# Nanobody design against an HTH crp-type domain-containing protein

The target is an HTH crp-type domain-containing protein from a bioreactor metagenome.

Target sequence: MQYIKSLSLNSQGMNRKITMLTQKTLRENILEYLKQQTILQNSATVLLPISKKELADYLGVQRPSLFRELKNLKEEGLIEINNRSVRIVR

Starting nanobody, numbered sequentially along the chain: QVQLVESGGGSAQPGGSLRLSCAVSGSTSDVSLLGWFRQAPGKQRELVARIARDDGATNYADSVKGRFTISRDNGWNTVYLQSNSLKPEDSAVYYCNVHVFYRAVRPYYAYWGQGTQVTVSS

Backbone model:
């Protein structure tokens, strides 16, 4: 599930609701989260602000699924990750 | 809300050291990341060092690795930046920064200090 849009749904009642039924893949959700963190942290390299267990809960997935996808993204060269330090490769 | 007050800036010779401190007070229970940024005249503010509150994980800008160390006291009331082997290019205003992450909403605030000047002679 998208990390933020669930929080806005009740207060807005708008056409702009983003539902849990979007077809975004887990990897797209991870990359969107990291991109937003680069903005919030004012840095191209993100230090994850929460544990990976908490991140899995935030994204609405099981922990093994998150770990598997992070590994895939790293192996595919789409992110650089060392412990909690993460960068989206350009 | 969180208040941040930097201190420890000043002038140094090349190769010298300065220890920057950031006093952290206020509603700090949801602080998740603490860090130091710097901004030289005409440049964008850049990350120097960051530390996670929960497990102490750090990251550093490549330009300061091996020379600067971020740390904190036991109570997380003070965050430090030990700045060794200073170079003229380290001259900048250094800002303390914290991020508050609340799971039900996006991080509520990024808080910034007023900044402390570090000047290294060329």
């Amino acid at each position: 599930m998208q990390y933020i849009k669930s929080l806005s749904l009740n207060s807005q009642g708008m056409n702009r609701k983003i539902t849990m039924l979007t077809q975004k893949t887990l990897r797209e959700n991870i990359l969107e989260y990291l991109k937003q963190q680069t903005i919030l942290q004012n840095s191209a390299t993100v230090l994850l602000p929460i544990s990976k267990k908490e991140l899995a809960d935030y994204l609405g997935v099981q922990r093994p699924s998150l770990f598997r996808e992070l590994k895939n993204l790293k192996e595919e060269g789409l992110i650089e990750i060392n412990n909690r330090s993460v960068r989206i490769v350009r | 809300q969180v208040q941040l007050v930097e201190s420890g800036g000043g002038s140094a010779q090349p190769g010298g050291s300065l220890r920057l401190s950031c006093a952290v007070s206020g509603s700090t229970s949801d602080v998740s990341l603490l860090g130091w940024f710097r901004q030289a005249p005409g440049k964008q503010r850049e990350l120097v060092a960051r530390i996670a509150r929960d497990d102490g994980a750090t990251n550093y800008a490549d330009s300061v690795k091996g020379r600067f160390t971020i740390s904190r006291d036991n109570g997380w009331n003070t965050v430090y930046l030990q700045s060794n082997s200073l170079k003229p290019e380290d001259s900048a205003v250094y800002y303390c920064n914290v991020h508050v992450f609340y799971r039900a909403v996006r991080p509520y605030y990024a808080y910034w200090g007023q900044g402390t000047q570090v000047t290294v002679s060329s």

All structures and binding outcomes here are computed predictions, and none comes from an assay.

## CDR3 and CDR2

Problem: The starting binder has no reliable pose, so the contacts of its CDR3 residue His99 are unknown. Would you rate p.His99Asn as positive, negative or null for affinity?

Solution: Positive, by prediction, and this mutant becomes the current lead. A pose emerges with Asn99 grazing target Leu40. So little contact suggests that the smaller residue helps the loop settle.

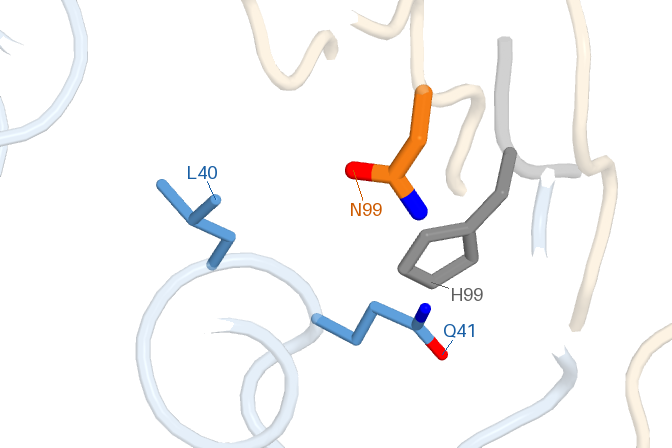
The p.His99Asn change, old side chain gray and new orange, with target Leu40 and Gln41 in blue. Each close-up shows one of several predicted models, with close polar atoms joined by dashes; the text follows the consensus of the predictions, so the two can differ.

Problem: Binder Asp54, in CDR2, forms a salt bridge with target Arg84. Does p.Asp54Ser leave binding unchanged?

Solution: No, predicted binding drops sharply. No dependable pose remains, probably because neutral serine cannot replace the charge pair.

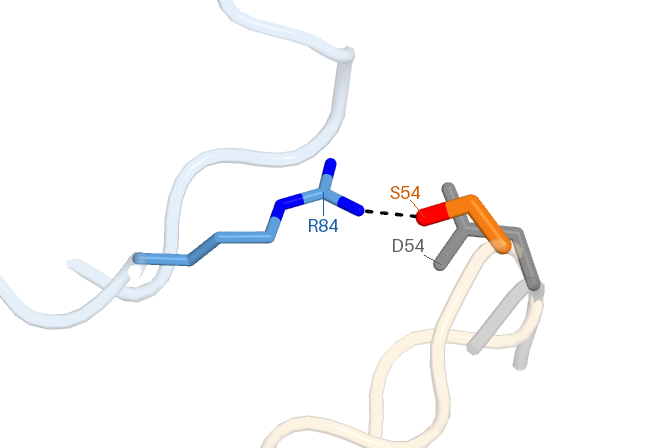
The p.Asp54Ser change with target Arg84.

Problem: Binder Asn99 grazes target Leu40. Is the p.Asn99Trp mutant expected to keep, gain or lose binding?

Solution: It is expected to lose binding. The pose becomes uncertain, as it is with histidine, suggesting that rings fit poorly here.

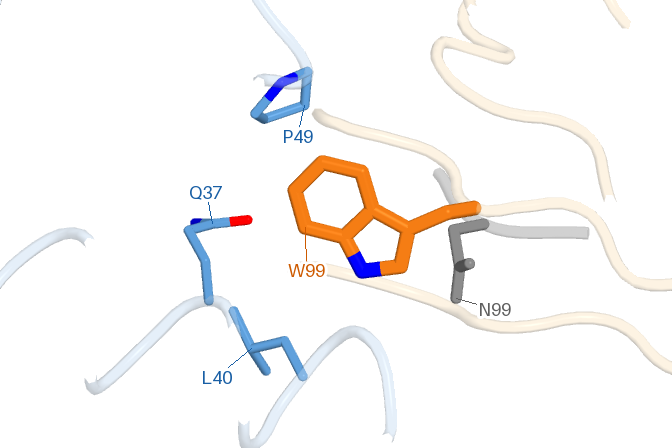
The p.Asn99Trp change with target Gln37, Leu40 and Pro49.

## Along CDR3

Problem: Binder Pro107 makes no lasting target contact. Is p.Pro107Ser positive, negative or null for affinity?

Solution: Positive, as modelled, and it joins the current lead. Ser107 also lacks a steady partner, but the binder shifts. Its Ser32 and Phe101 now pack against target Pro49 and Ile50, respectively. Binder Arg50 moves a hydrogen bond from the backbone of target Gln41 to that of Thr45, and binder Asn59 leaves target Ser85. Removing proline's constraint may let the loop seat better.

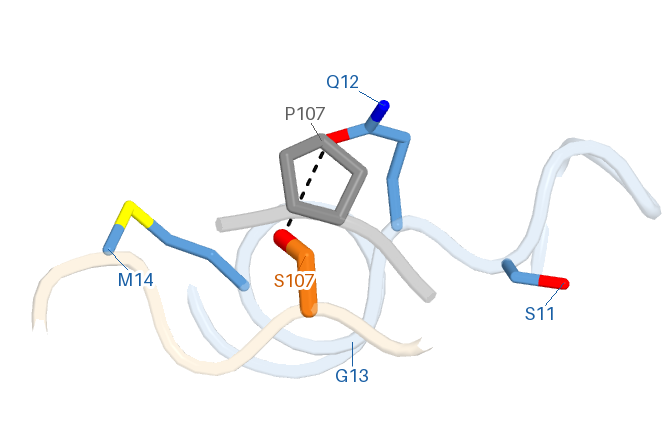
The p.Pro107Ser change, old binder overlaid on the new pose, with target Ser11 through Met14.

Problem: Binder Arg103 forms a salt bridge with target Glu54. Does p.Arg103Asn leave binding unchanged?

Solution: No, computed binding goes down. Asn103 finds no stable partner, and the pose slips, losing the packing of binder Ser32 against target Pro49 and binder Phe101 against target Ile50. Other contacts form, but apparently cannot replace a long, positive anchor.

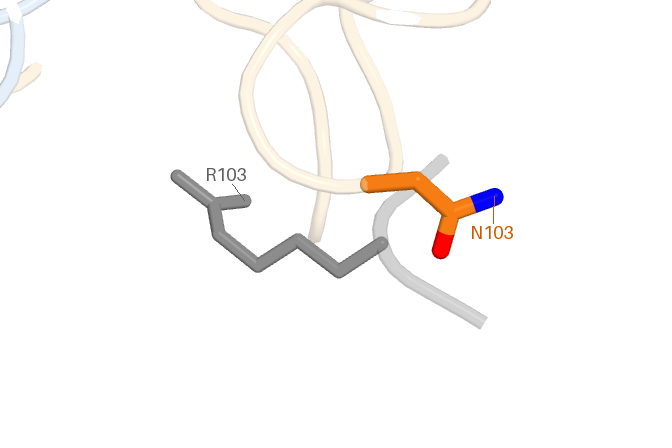
The p.Arg103Asn change, old binder overlaid on the new pose.

Problem: Binder Tyr109 only brushes target Asn10 and Leu40. Should the p.Tyr109Pro mutant keep, gain or lose binding?

Solution: A large loss is predicted, with no convincing pose. Since the tyrosine contributes little contact, proline probably distorts the loop's backbone.

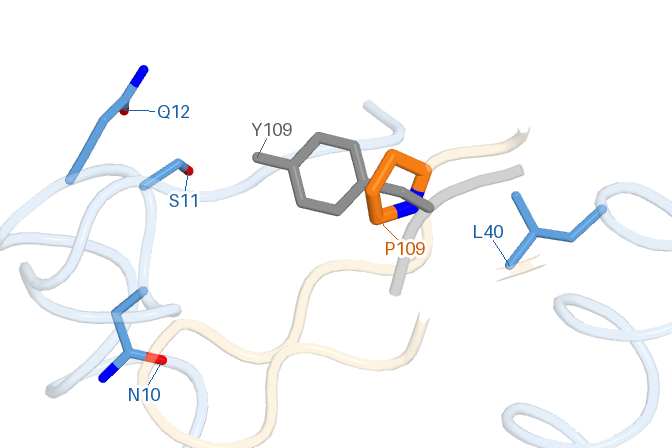
The p.Tyr109Pro change with target Asn10, Ser11, Gln12 and Leu40.

Problem: Binder Tyr108 hydrogen-bonds to target Tyr33 and lies against target Tyr33, Gln37, Leu40, Pro49 and Tyr58. How would you rate p.Tyr108Phe: positive, negative or null?

Solution: Positive for predicted affinity, and this mutant becomes the current lead. Phe108 gives up the hydrogen bond and target Gln37, keeps the other packing and adds target Ile50. This largely nonpolar pocket seems to prefer a ring without a hydroxyl, which is costly to bury.

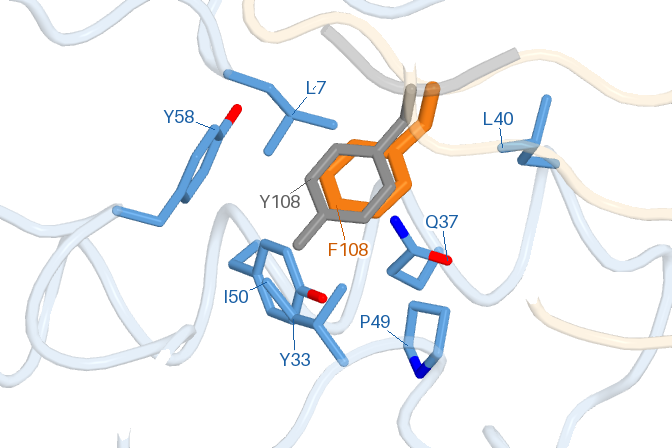
The p.Tyr108Phe change with target Tyr33, Gln37, Leu40, Pro49, Ile50 and Tyr58.

## Across the three loops

Problem: Binder Ala57, in CDR2, lightly touches target Leu47 and Arg84. Does p.Ala57Ser leave binding unchanged?

Solution: Yes, predicted binding is about the same, so the current lead keeps alanine. Ser57 adds only a faint contact with target Asn83, and its hydroxyl apparently finds little to do.

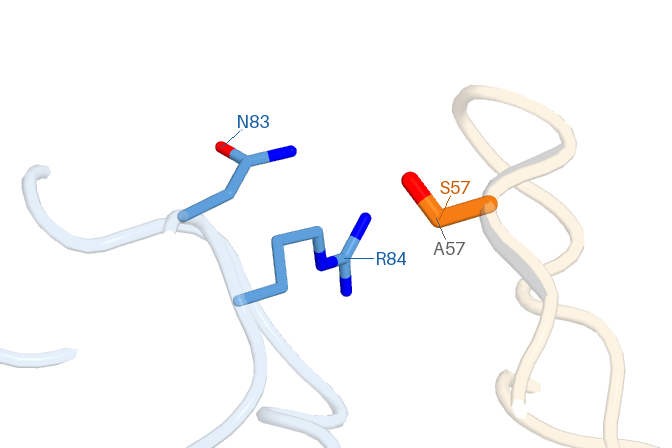
The p.Ala57Ser change, overlaid on the new pose, with target Asn83 and Arg84.

Problem: Binder Leu33, in CDR1, rests against target Gln41, Leu47 and Pro49. Would you expect the p.Leu33Trp mutant to keep, gain or lose binding?

Solution: It is predicted to lose a great deal. Trp33 retains target Leu47 and Pro49 but loses Gln41. The binder shifts, its Ser32 gaining a hydrogen bond to the target Pro49 backbone while its Asp55 stops packing against target Arg84. The bulky indole probably pushes the interface out of register.

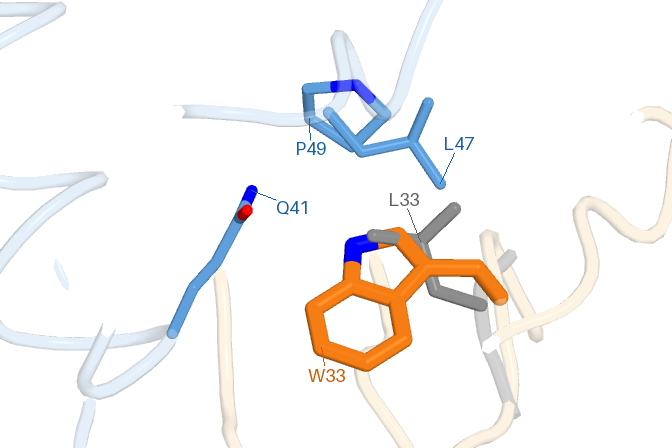
The p.Leu33Trp change, overlaid on the new pose, with target Gln41, Leu47 and Pro49.

Problem: With Phe108 now in the binder, its Arg103 still pairs with target Glu54. In this setting, is p.Arg103Asn positive, negative or null?

Solution: Strongly negative for modelled affinity. Asn103 again has no steady contact, and the pose moves, parting binder Ser32 from target Pro49 and binder Phe101 from target Tyr58. Better pocket packing does not seem to make the salt bridge dispensable.

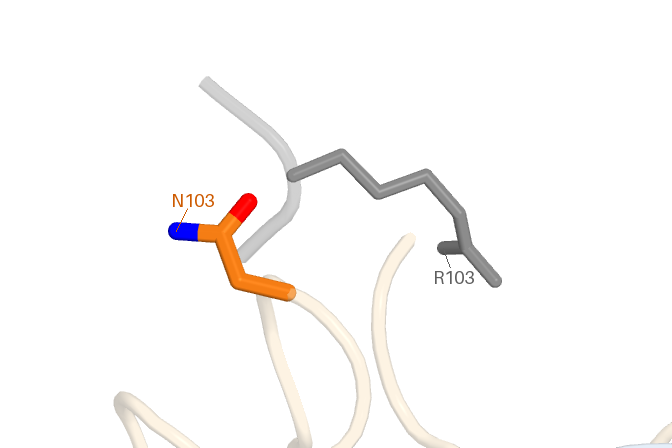
The p.Arg103Asn change, with the old binder superimposed on the new pose.

Problem: Binder Ser32, in CDR1, sits against target Pro49. Does p.Ser32Asn leave binding unchanged?

Solution: Yes, roughly, by prediction, and serine stays. In a shifted pose, Asn32 keeps that packing and hydrogen-bonds to the target Pro49 backbone. The bond may merely repay the cost of stripping water from the amide.

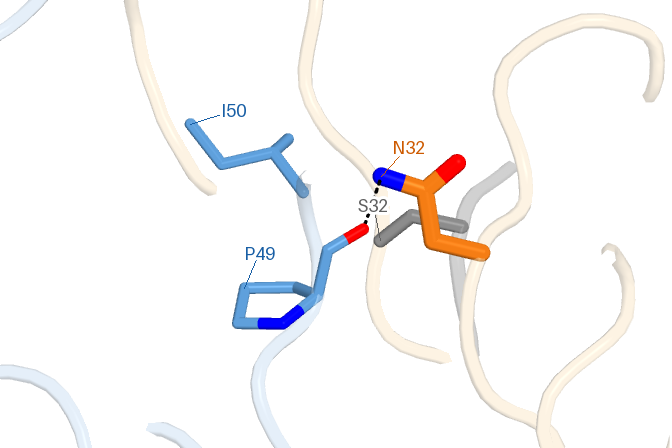
The p.Ser32Asn change with target Pro49 and Ile50.

Problem: Binder Arg50, in CDR2, hydrogen-bonds to target Gln41 and the Thr45 backbone, and lies against target Leu47. Is the p.Arg50Leu mutant likely to keep, gain or lose binding?

Solution: A loss is expected. Leu50 only packs against target Gln41. The binder repositions, gaining some contacts but losing those of its Ala110 with target Leu40 and its Trp112 with target Asn42. Leucine's side chain cannot donate the hydrogen bonds that probably orient the binder.

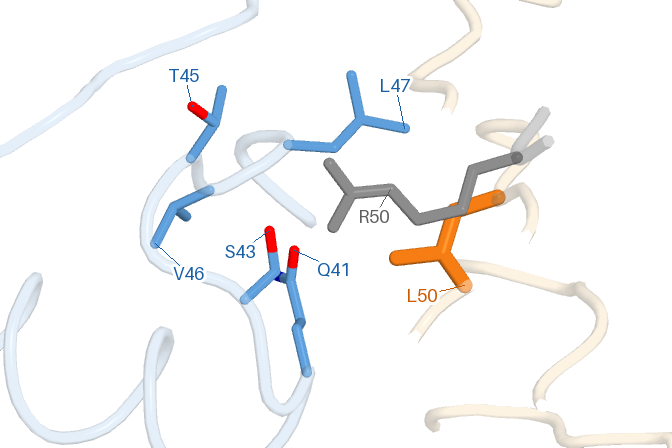
The p.Arg50Leu change with target Gln41, Thr45 and Leu47.

## CDR3 around target Tyr58 and Leu40

Problem: Binder Phe101 packs against target Ile50 and Tyr58. Would you rate p.Phe101Glu as positive, negative or null?

Solution: Strongly negative for predicted affinity, with no trustworthy pose. A carboxylate is presumably a poor replacement for a ring on this hydrophobic patch, especially near acidic target Glu54.

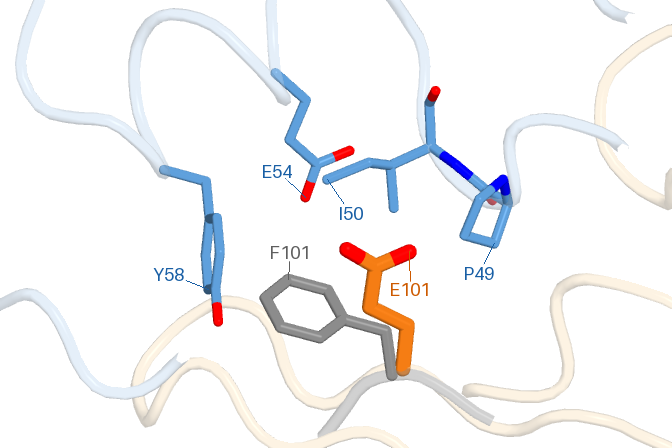
The p.Phe101Glu change, overlaid on the earlier pose, with target Pro49, Ile50, Glu54 and Tyr58.

Problem: Binder Tyr109 now just skims target Leu40. Does p.Tyr109Asn leave binding unchanged?

Solution: Yes, computed binding is much the same, and tyrosine stays. Asn109 makes the same glancing contact. The ring seems dispensable, which supports a backbone explanation for the proline result.

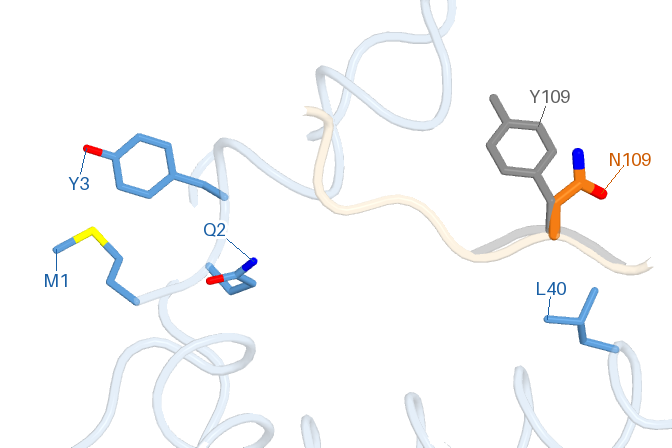
The p.Tyr109Asn change with target Met1, Gln2, Tyr3 and Leu40.

Problem: Binder Phe108 nestles among target Tyr33, Leu40, Pro49, Ile50 and Tyr58. Should the p.Phe108Leu mutant keep, gain or lose binding?

Solution: It is expected to lose heavily, and its placement becomes uncertain. Leucine is hydrophobic too, but probably lacks the reach and flat face to fill this pocket.

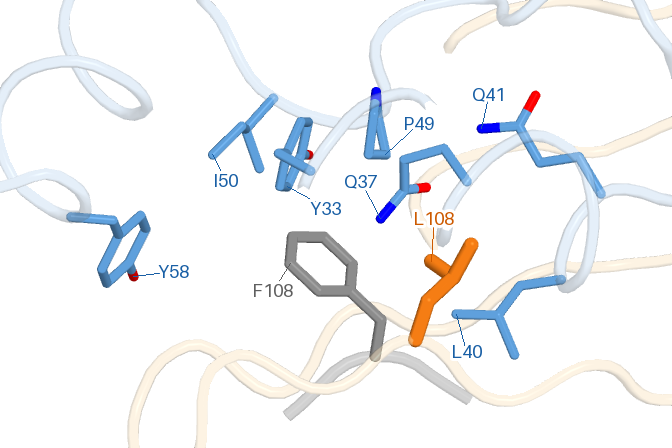
The p.Phe108Leu change with target Tyr33, Leu40, Pro49, Ile50 and Tyr58.

Problem: Binder Ala110 rests on target Leu40. Is p.Ala110Asn positive, negative or null for affinity?

Solution: Negative, by prediction. Asn110 keeps the packing and hydrogen-bonds to the target Leu40 backbone, while binder Ala52 and Ala57 meet target Arg84. However, binder Trp112 loses target Asn42. The larger side chain may disturb a close fit, though the contacts alone do not explain the loss.

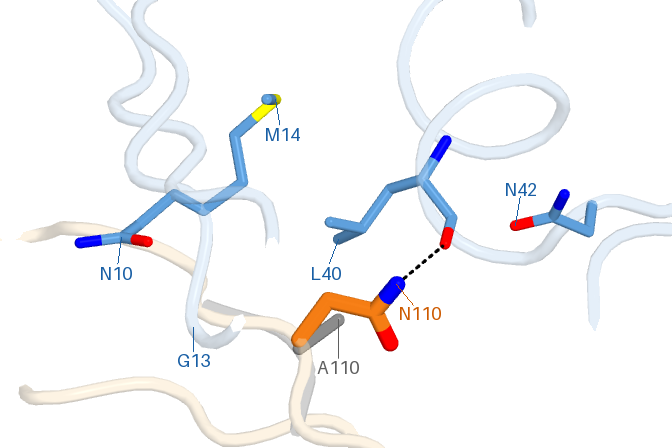
The p.Ala110Asn change, overlaid on the new pose, with target Met14, Leu40 and Asn42.

Problem: Binder Phe101 lies against target Ile50 and Tyr58. Does p.Phe101Tyr leave binding unchanged?

Solution: Yes, modelled binding is about equal, and phenylalanine stays. Tyr101 keeps both contacts, although binder Arg106 stops packing against target Tyr58. The shared ring appears to be what matters.

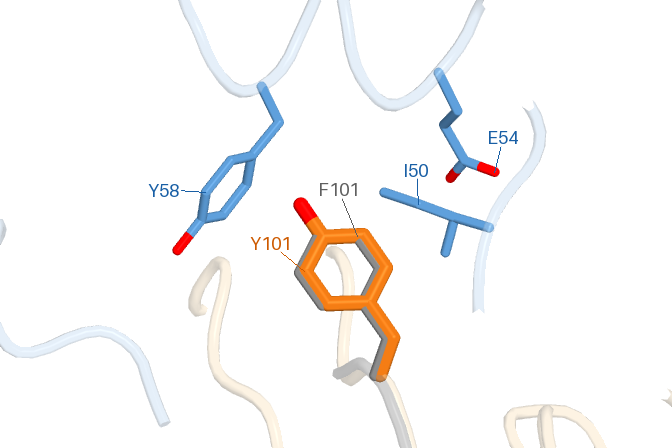
The p.Phe101Tyr change with target Ile50, Glu54 and Tyr58.

## The whole interface

The best design carries p.His99Asn, p.Pro107Ser and p.Tyr108Phe. It is predicted to bind far better than the start, with moderate confidence in its interface.

Final sequence: QVQLVESGGGSAQPGGSLRLSCAVSGSTSDVSLLGWFRQAPGKQRELVARIARDDGATNYADSVKGRFTISRDNGWNTVYLQSNSLKPEDSAVYYCNVNVFYRAVRSFYAYWGQGTQVTVSS

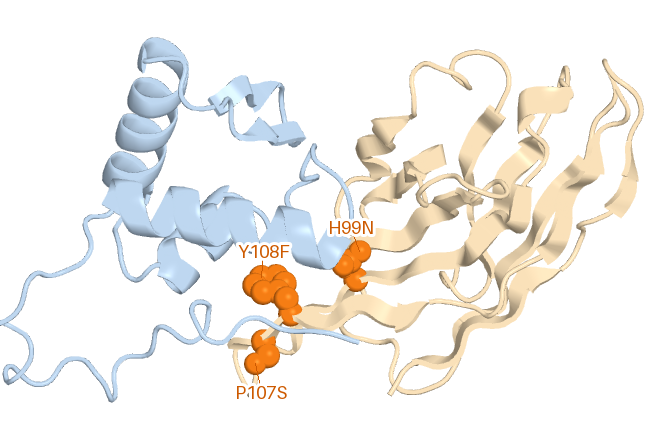
The final complex, target pale blue and binder pale orange, with side chains that differ from the start as orange spheres.

The predictions favor an aromatic core: phenylalanine at binder position 108 among target Tyr33, Leu40, Pro49, Ile50 and Tyr58, with phenylalanine or tyrosine at binder position 101. Around it, they favor modest nonpolar side chains, with binder Leu33 against target Leu47 and Pro49, and binder Ala110 against target Leu40. Binder framework residues Phe37 and Trp112 also meet target Asn42, but are untested.

They also favor charged anchors: binder Asp54, joined by Asp55, for target Arg84; binder Arg103 for target Glu54; and binder Arg50 for hydrogen bonds to target Gln41 and Thr45. Within CDR3, Asn99 and Ser107 are preferred despite little direct contact.

The changes to avoid, by these predictions, are neutralizing binder positions 50, 54 or 103, removing the rings at 101 or 108, adding bulk at 33, 99 or 110, and placing proline at 107 or 109.